A binder for this site on enamine/imine deaminase had to cover a surface where a little hydrophobic area lay among acidic side chains, a lysine and exposed backbone. Covering polar groups strips them of water, a cost that new hydrogen bonds or salt bridges must repay. All structures and binding effects here were computed and would need confirming by experiment.

Target sequence: MPSANIECKNYPALPPAVGPYSHSVKNGHTLYLSGFTAFGTEAQGQSLEKQANAILQQIKTVAVEEGTDMSALLKVTIFITDFSQAGELRKVLAQHYDGHLPASSLVEVSKLFSPELNIEIEAIFGI

Starting minibinder, 90 residues: MFVEADLRRLAAALRARGMRVRPRPPRRGRAPIAIRDPRTGRIVAVISVRDGHVRVDYANAGPADILREITSVEEAADYIADEVRRRFLQ

## Variant 1

Mutating binder alanine 5 to serine and tyrosine 58 to phenylalanine gave a predicted gain. Position 5, in the first helix, had no lasting target contact, and either ring at strand position 58 only grazed target Lys60 and Val64. Nearby, binder Asp57 gained a salt bridge to target Lys60, and the backbone hydrogen bond to target Thr61 passed from binder Ala59 to Asn60. This rearrangement may have outweighed the contacts lost elsewhere. Both mutations were kept.

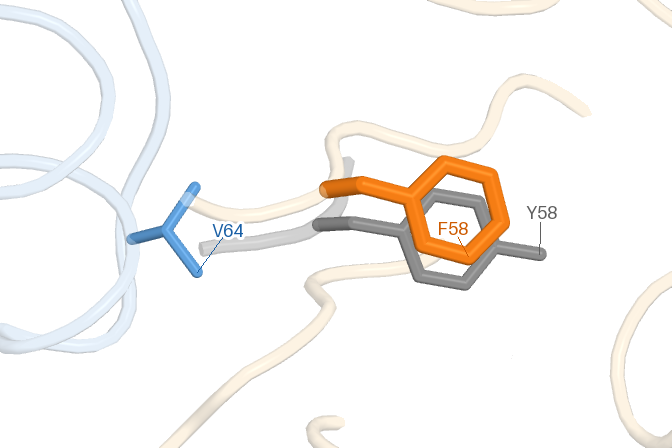
Binder tyrosine 58 (old side chain, gray) to phenylalanine (new, orange), with target Val64 in blue. In every panel, a dashed line is a polar contact in that particular model; the description keeps to bonds found in a majority of the models.

## Variant 2

Computed binding went up with glutamate 4 to glutamine and arginine 22 to glutamate. Neither binder position, in the first helix and first strand respectively, engaged the target. Binder Arg24 did gain a hydrogen bond to the backbone of target Glu66, suggesting an indirect benefit. This became the best design so far.

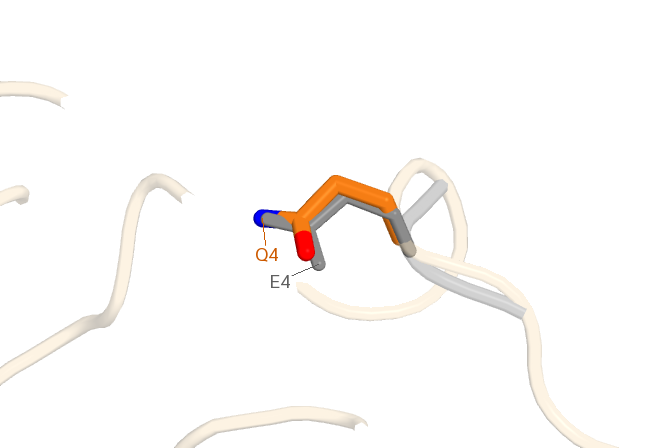
Binder glutamate 4 to glutamine, with no target residue near enough to draw.

## Variant 3

Arginine 24 to proline, with isoleucine 66 to lysine, was predicted to be very damaging. Binder Arg24 had bonded to the backbone of target Glu66 and rested on Gly67, while binder Ile66, also in a loop, had only brushed target Asp98. Proline cannot donate that hydrogen bond, a possible cause, but the variant could not be placed reliably and was dropped.

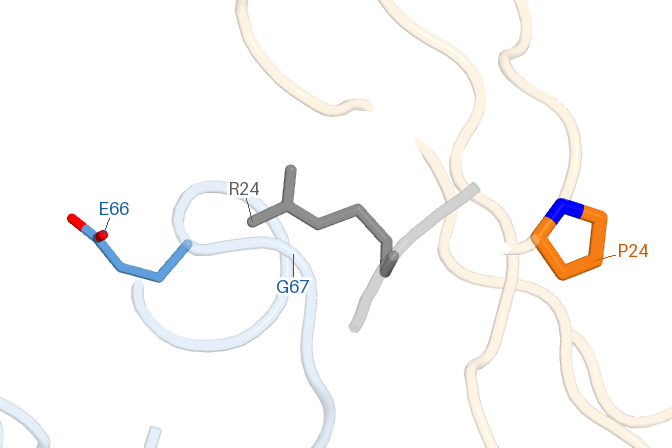
Binder arginine 24 to proline, overlaid on the earlier pose beside target Glu66 and Gly67.

## Variant 4

Arginine 27 to glutamate and arginine 50 to isoleucine came out far behind the best design so far in the prediction. The binder's loop residue Arg27 had bonded to the backbone of target Gly126. Its Arg50, on the third strand, had held target Asp98 through both side chain and backbone, and bonded to target His100. The replacements made only glancing contact, probably because neither side chain donates hydrogen bonds.

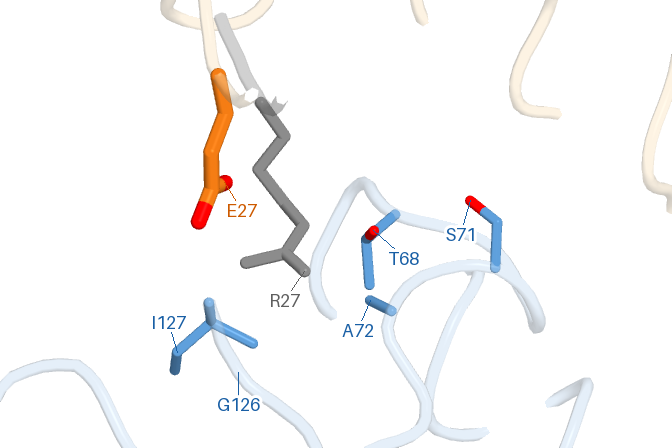
Binder arginine 27 to glutamate, near target Ala72, Gly126 and Ile127.

## Variant 5

Valine 56 to alanine and phenylalanine 88 to tyrosine left computed binding about level. These binder positions, in the fourth strand and second helix, had no persistent target contact before or after, which fitted their being tolerated. The pair was not adopted.

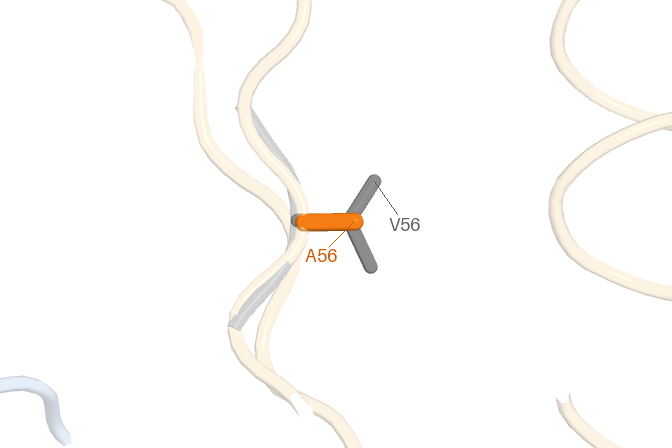
Binder valine 56 to alanine, with no target residue within drawing range.

## Variant 6

A large predicted loss followed arginine 50 to aspartate and glycine 62 to histidine. Binder Asp50 lost the hold on target Asp98 and His100, and its negative charge presumably suited that acidic patch poorly. In the binder loop, His62 traded a backbone bond to target Lys60 for contacts with target Gln95 and His96, which did not rescue the pair.

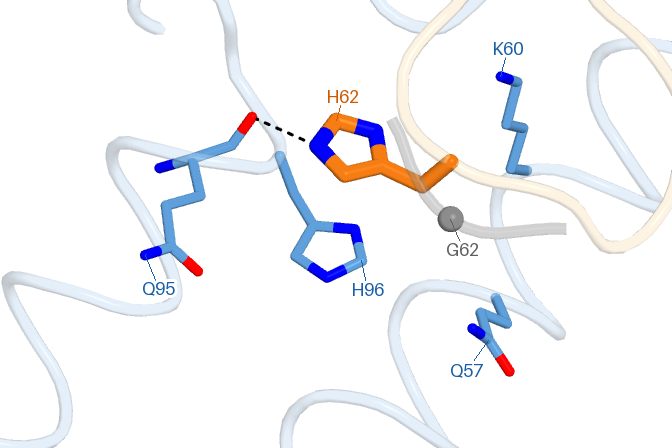
Binder glycine 62 to histidine, among target Gln57, Lys60, Gln95 and His96.

## Variant 7

With arginine 24 to glutamine and arginine 50 to tyrosine, computed binding went down. Binder Gln24 still lay against target Gly67 but no longer bonded to Glu66, and binder Tyr50 merely skimmed target Asp98. Both replacements can donate hydrogen bonds, so arginine's reach or charge may have been what was missing.

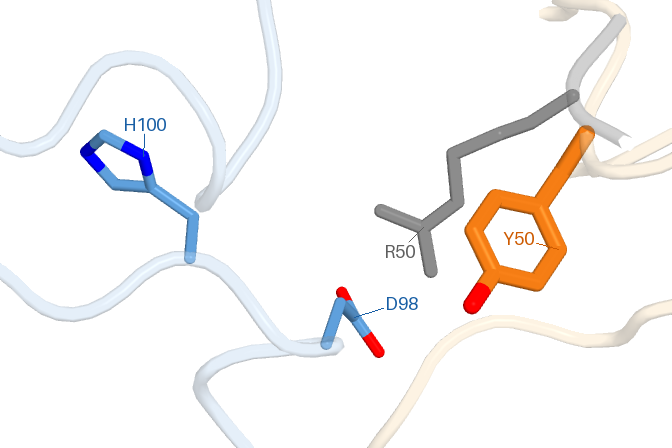
Binder arginine 50 to tyrosine, beside target Asp98 and His100.

## Variant 8

Isoleucine 43 to tyrosine, valine 44 to isoleucine, arginine 50 to histidine and alanine 64 to glutamate together produced a predicted loss. In its loop, binder Tyr43 touched target Glu66 but left the hydrophobic Val64. Binder His50 made a hydrogen bond to target Asp98, without the salt bridge or the contact with His100. Either change could have been costly, while binder positions 44 and 64 stayed peripheral.

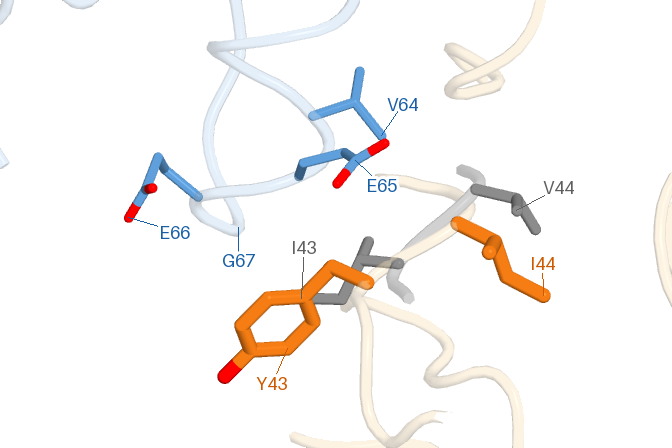
Binder isoleucine 43 to tyrosine and valine 44 to isoleucine, facing target Val64 through Gly67.

## Variant 9

Arginine 9 to alanine, proline 26 to glutamate, valine 56 to alanine and aspartate 82 to alanine came out ahead in the prediction. Spread over both helices, a loop and a strand, none of these binder positions consistently touched the target, so contacts did not explain the gain. All four mutations were carried forward in the best design so far.

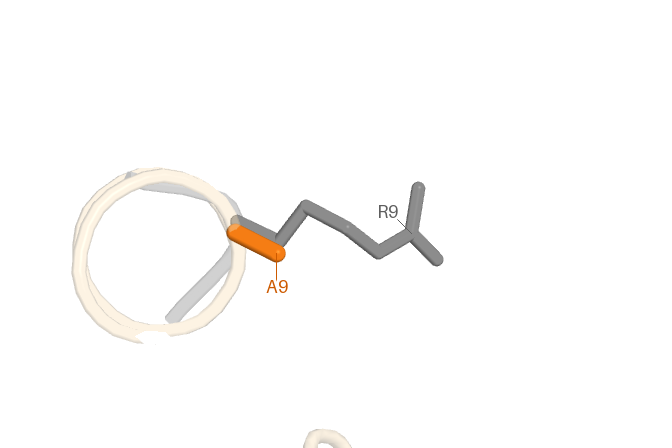
Binder arginine 9 to alanine, with no target residue close enough to show.

## Variant 10

Computed binding fell steeply with arginine 27 to glutamine, arginine 50 to histidine, asparagine 60 to tyrosine and proline 63 to glutamate. Binder His50 disengaged from target Asp98 and His100, and binder Gln27 bonded to the backbone of target Ile127 instead of Gly126. Binder Tyr60 reached target Ala13 but gave up bonds to Gln57 and, through its side chain, Thr61. Binder Glu63 left target His96. No single mutation could be blamed.

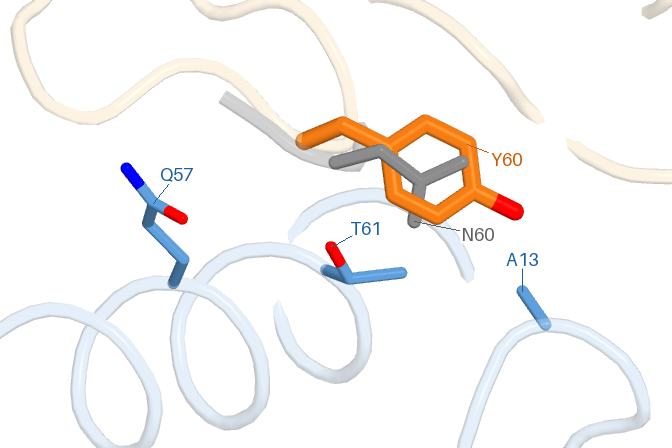
Binder asparagine 60 to tyrosine, with target Ala13, Gln57 and Thr61.

## Variant 11

Arginine 50 to leucine plus alanine 61 to tyrosine was predicted to be strongly damaging. Binder Leu50, with neither charge nor a side-chain donor, scarcely met target Asp98. Binder Tyr61 gained a backbone bond to target Lys60, but neighboring Pro63 came off target His96. A new salt bridge from binder Arg30 to target Asp69 apparently could not compensate.

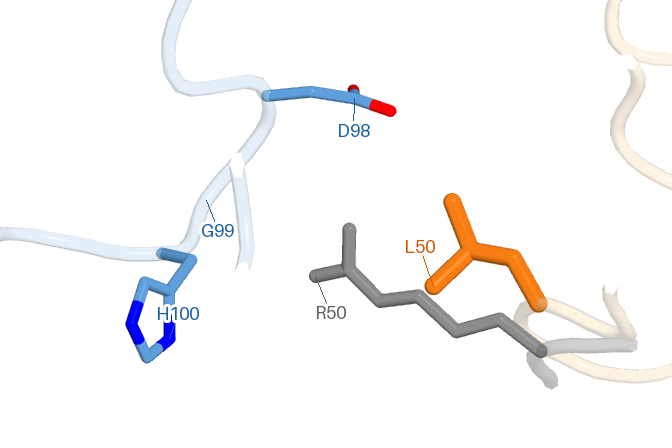
Binder arginine 50 to leucine, near target Asp98, Gly99 and His100.

## Variant 12

Alanine 45 to arginine and alanine 61 to leucine brought a large predicted loss. The binder's strand residue Ala45 had lightly touched target Val64, and its loop residue Ala61 had grazed target Gln57 and Lys60. Larger side chains might not have fitted, though without a dependable model of the complex this remained a guess.

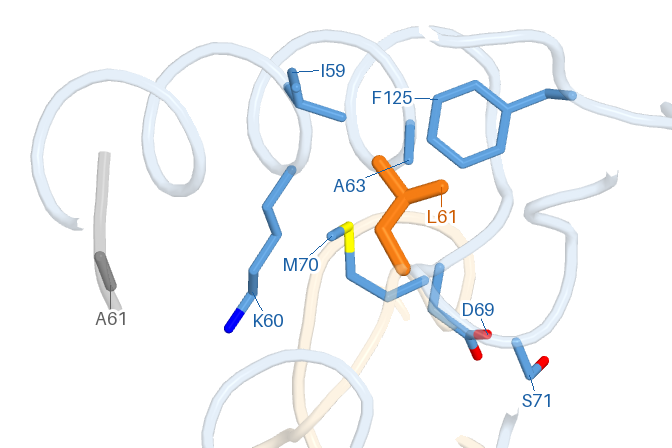
Binder alanine 61 to leucine, overlaid on the earlier pose, with target residues including Lys60, Asp69 and Met70.

## Variant 13

Aspartate 57 to serine and proline 63 to aspartate sent computed binding sharply down. On the fourth strand, binder Ser57 lost the salt bridge to target Lys60. Binder Asp63 bonded to that lysine through its backbone but abandoned proline's packing against target His96. Any relief from removing a negative charge near target Asp69 seemed smaller than these costs.

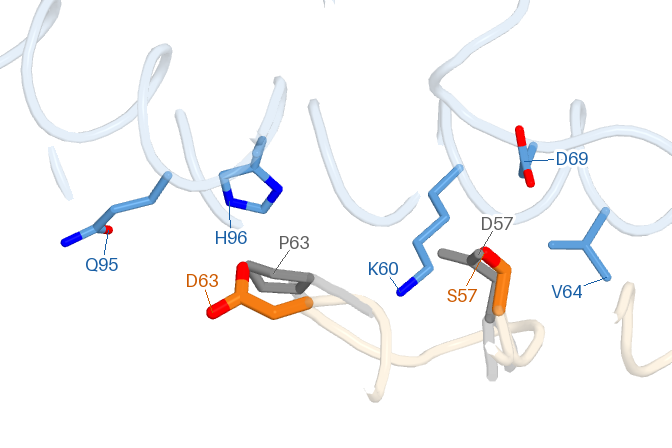
Binder aspartate 57 to serine and proline 63 to aspartate, with target Lys60, Asp69 and His96.

## Variant 14

Serine 48 to tyrosine with alanine 59 to valine finished far behind in the prediction. Both made fuller contact than before: binder Tyr48, on the third strand, with target Asp69, and binder Val59, in a loop, with target Thr61 and Val64. Binder Asp57 lost its packing against target Asp69. The contacts gave no clear explanation, although crowding or shielding a carboxylate from water was possible.

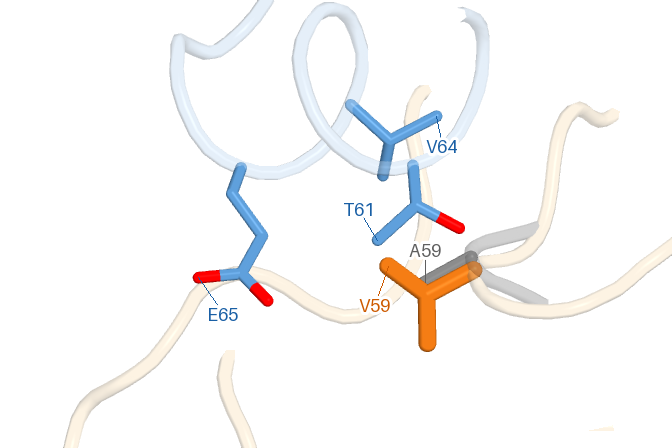
Binder alanine 59 to valine, beside target Thr61, Val64 and Glu65.

## Variant 15

Arginine 27 to glutamine and phenylalanine 58 to leucine were predicted to be damaging. Binder Gln27 bonded to the backbone of target Ile127, but lost arginine's packing there and its bond to Gly126. Binder position 58 remained marginal to the interface. Arginine may have suited the end of the target chain better, or the aromatic ring may have supported the binder's fold.

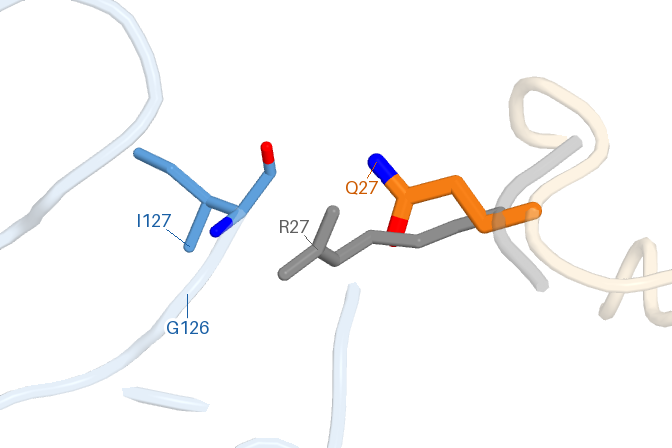
Binder arginine 27 to glutamine, next to target Gly126 and Ile127.

## Variant 16

Valine 46 to leucine and proline 63 to glutamine gave a heavy predicted loss. On the third strand, binder Leu46 shifted from target Val64 toward Asp69, probably a poorer partner for a hydrocarbon. Binder Gln63 exchanged packing against target His96 for a backbone bond to Lys60. Binder Arg24 and Asn60 also lost hydrogen bonds, suggesting a wider disturbance.

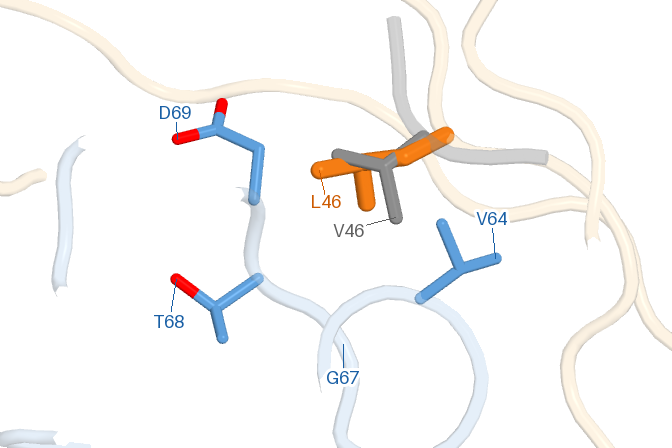
Binder valine 46 to leucine, with target Val64, Gly67, Thr68 and Asp69.

## Variant 17

Computed binding declined when arginine 28 to asparagine accompanied valine 46 to leucine. Here binder Leu46 retained valine's partners, target Val64, Gly67 and Thr68. The shorter Asn28 lost the binder loop's bond to the backbone of target Ser71, and binder Arg24 again released target Glu66. Those missing bonds offered a plausible cause, without clearing leucine.

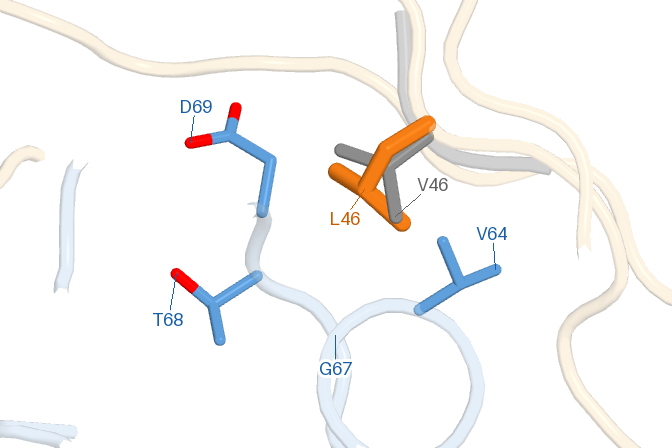
Binder valine 46 to leucine in this variant, near target Val64, Gly67, Thr68 and Asp69.

## Variant 18

Arginine 42 to tyrosine, isoleucine 43 to alanine, arginine 50 to alanine and asparagine 60 to tyrosine caused a large predicted loss. The original binder side chains had supplied salt bridges to target Glu65 and Asp98, packing against Val64 and a hydrogen bond to Thr61. Removing them together may explain why no trustworthy bound arrangement emerged.

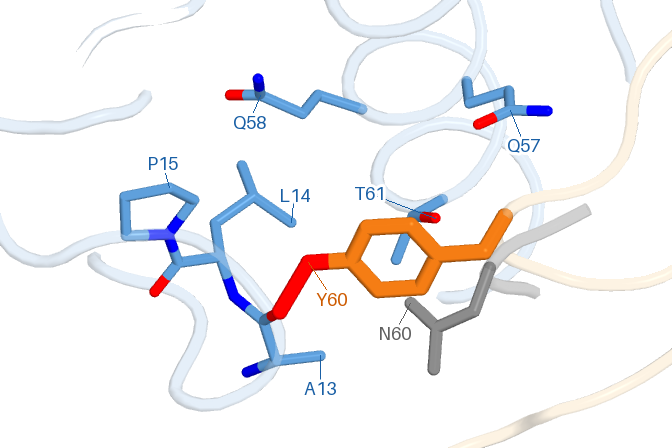
Binder asparagine 60 to tyrosine, with target residues including Ala13, Gln57 and Thr61.

## The resulting design

Variant 9, which included the mutations of variants 1 and 2, was the best overall and came out far ahead of the start in the prediction.

Final sequence: MFVQSDLRALAAALRARGMRVEPRPERRGRAPIAIRDPRTGRIVAVISVRDGHVRADFANAGPADILREITSVEEAADYIAAEVRRRFLQ

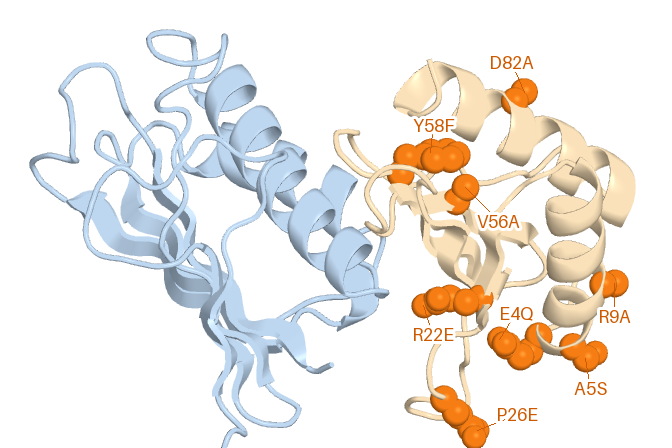
The final complex, with the target pale blue, the binder pale orange and side chains changed from the start as orange spheres.

The predictions favored long, positively charged hydrogen-bond donors around a small hydrophobic contact. Binder Arg50 and Arg55 paired with target Asp98, and binder Arg42 with target Glu65. Binder Arg24, Arg27 and Arg28 reached the target backbone at Glu66, Gly126 and Ser71, respectively. The binder's branched Ile43 and Val46 covered target Val64, and its acidic Asp57 met target Lys60. In the following loop, binder Asn60 and Gly62 bonded to the target helix, while binder Pro63 rested on target His96.

Every variant replacing binder Arg50 or Pro63 fell behind, as did those adding bulk at binder positions 59 to 62, although mutations always came in groups and individual effects remained inferences. The gains came from positions with little or no direct contact. Overall, the predictions favored keeping the interface arginines and compact packing residues, avoiding larger side chains in that loop, and adjusting the surrounding scaffold.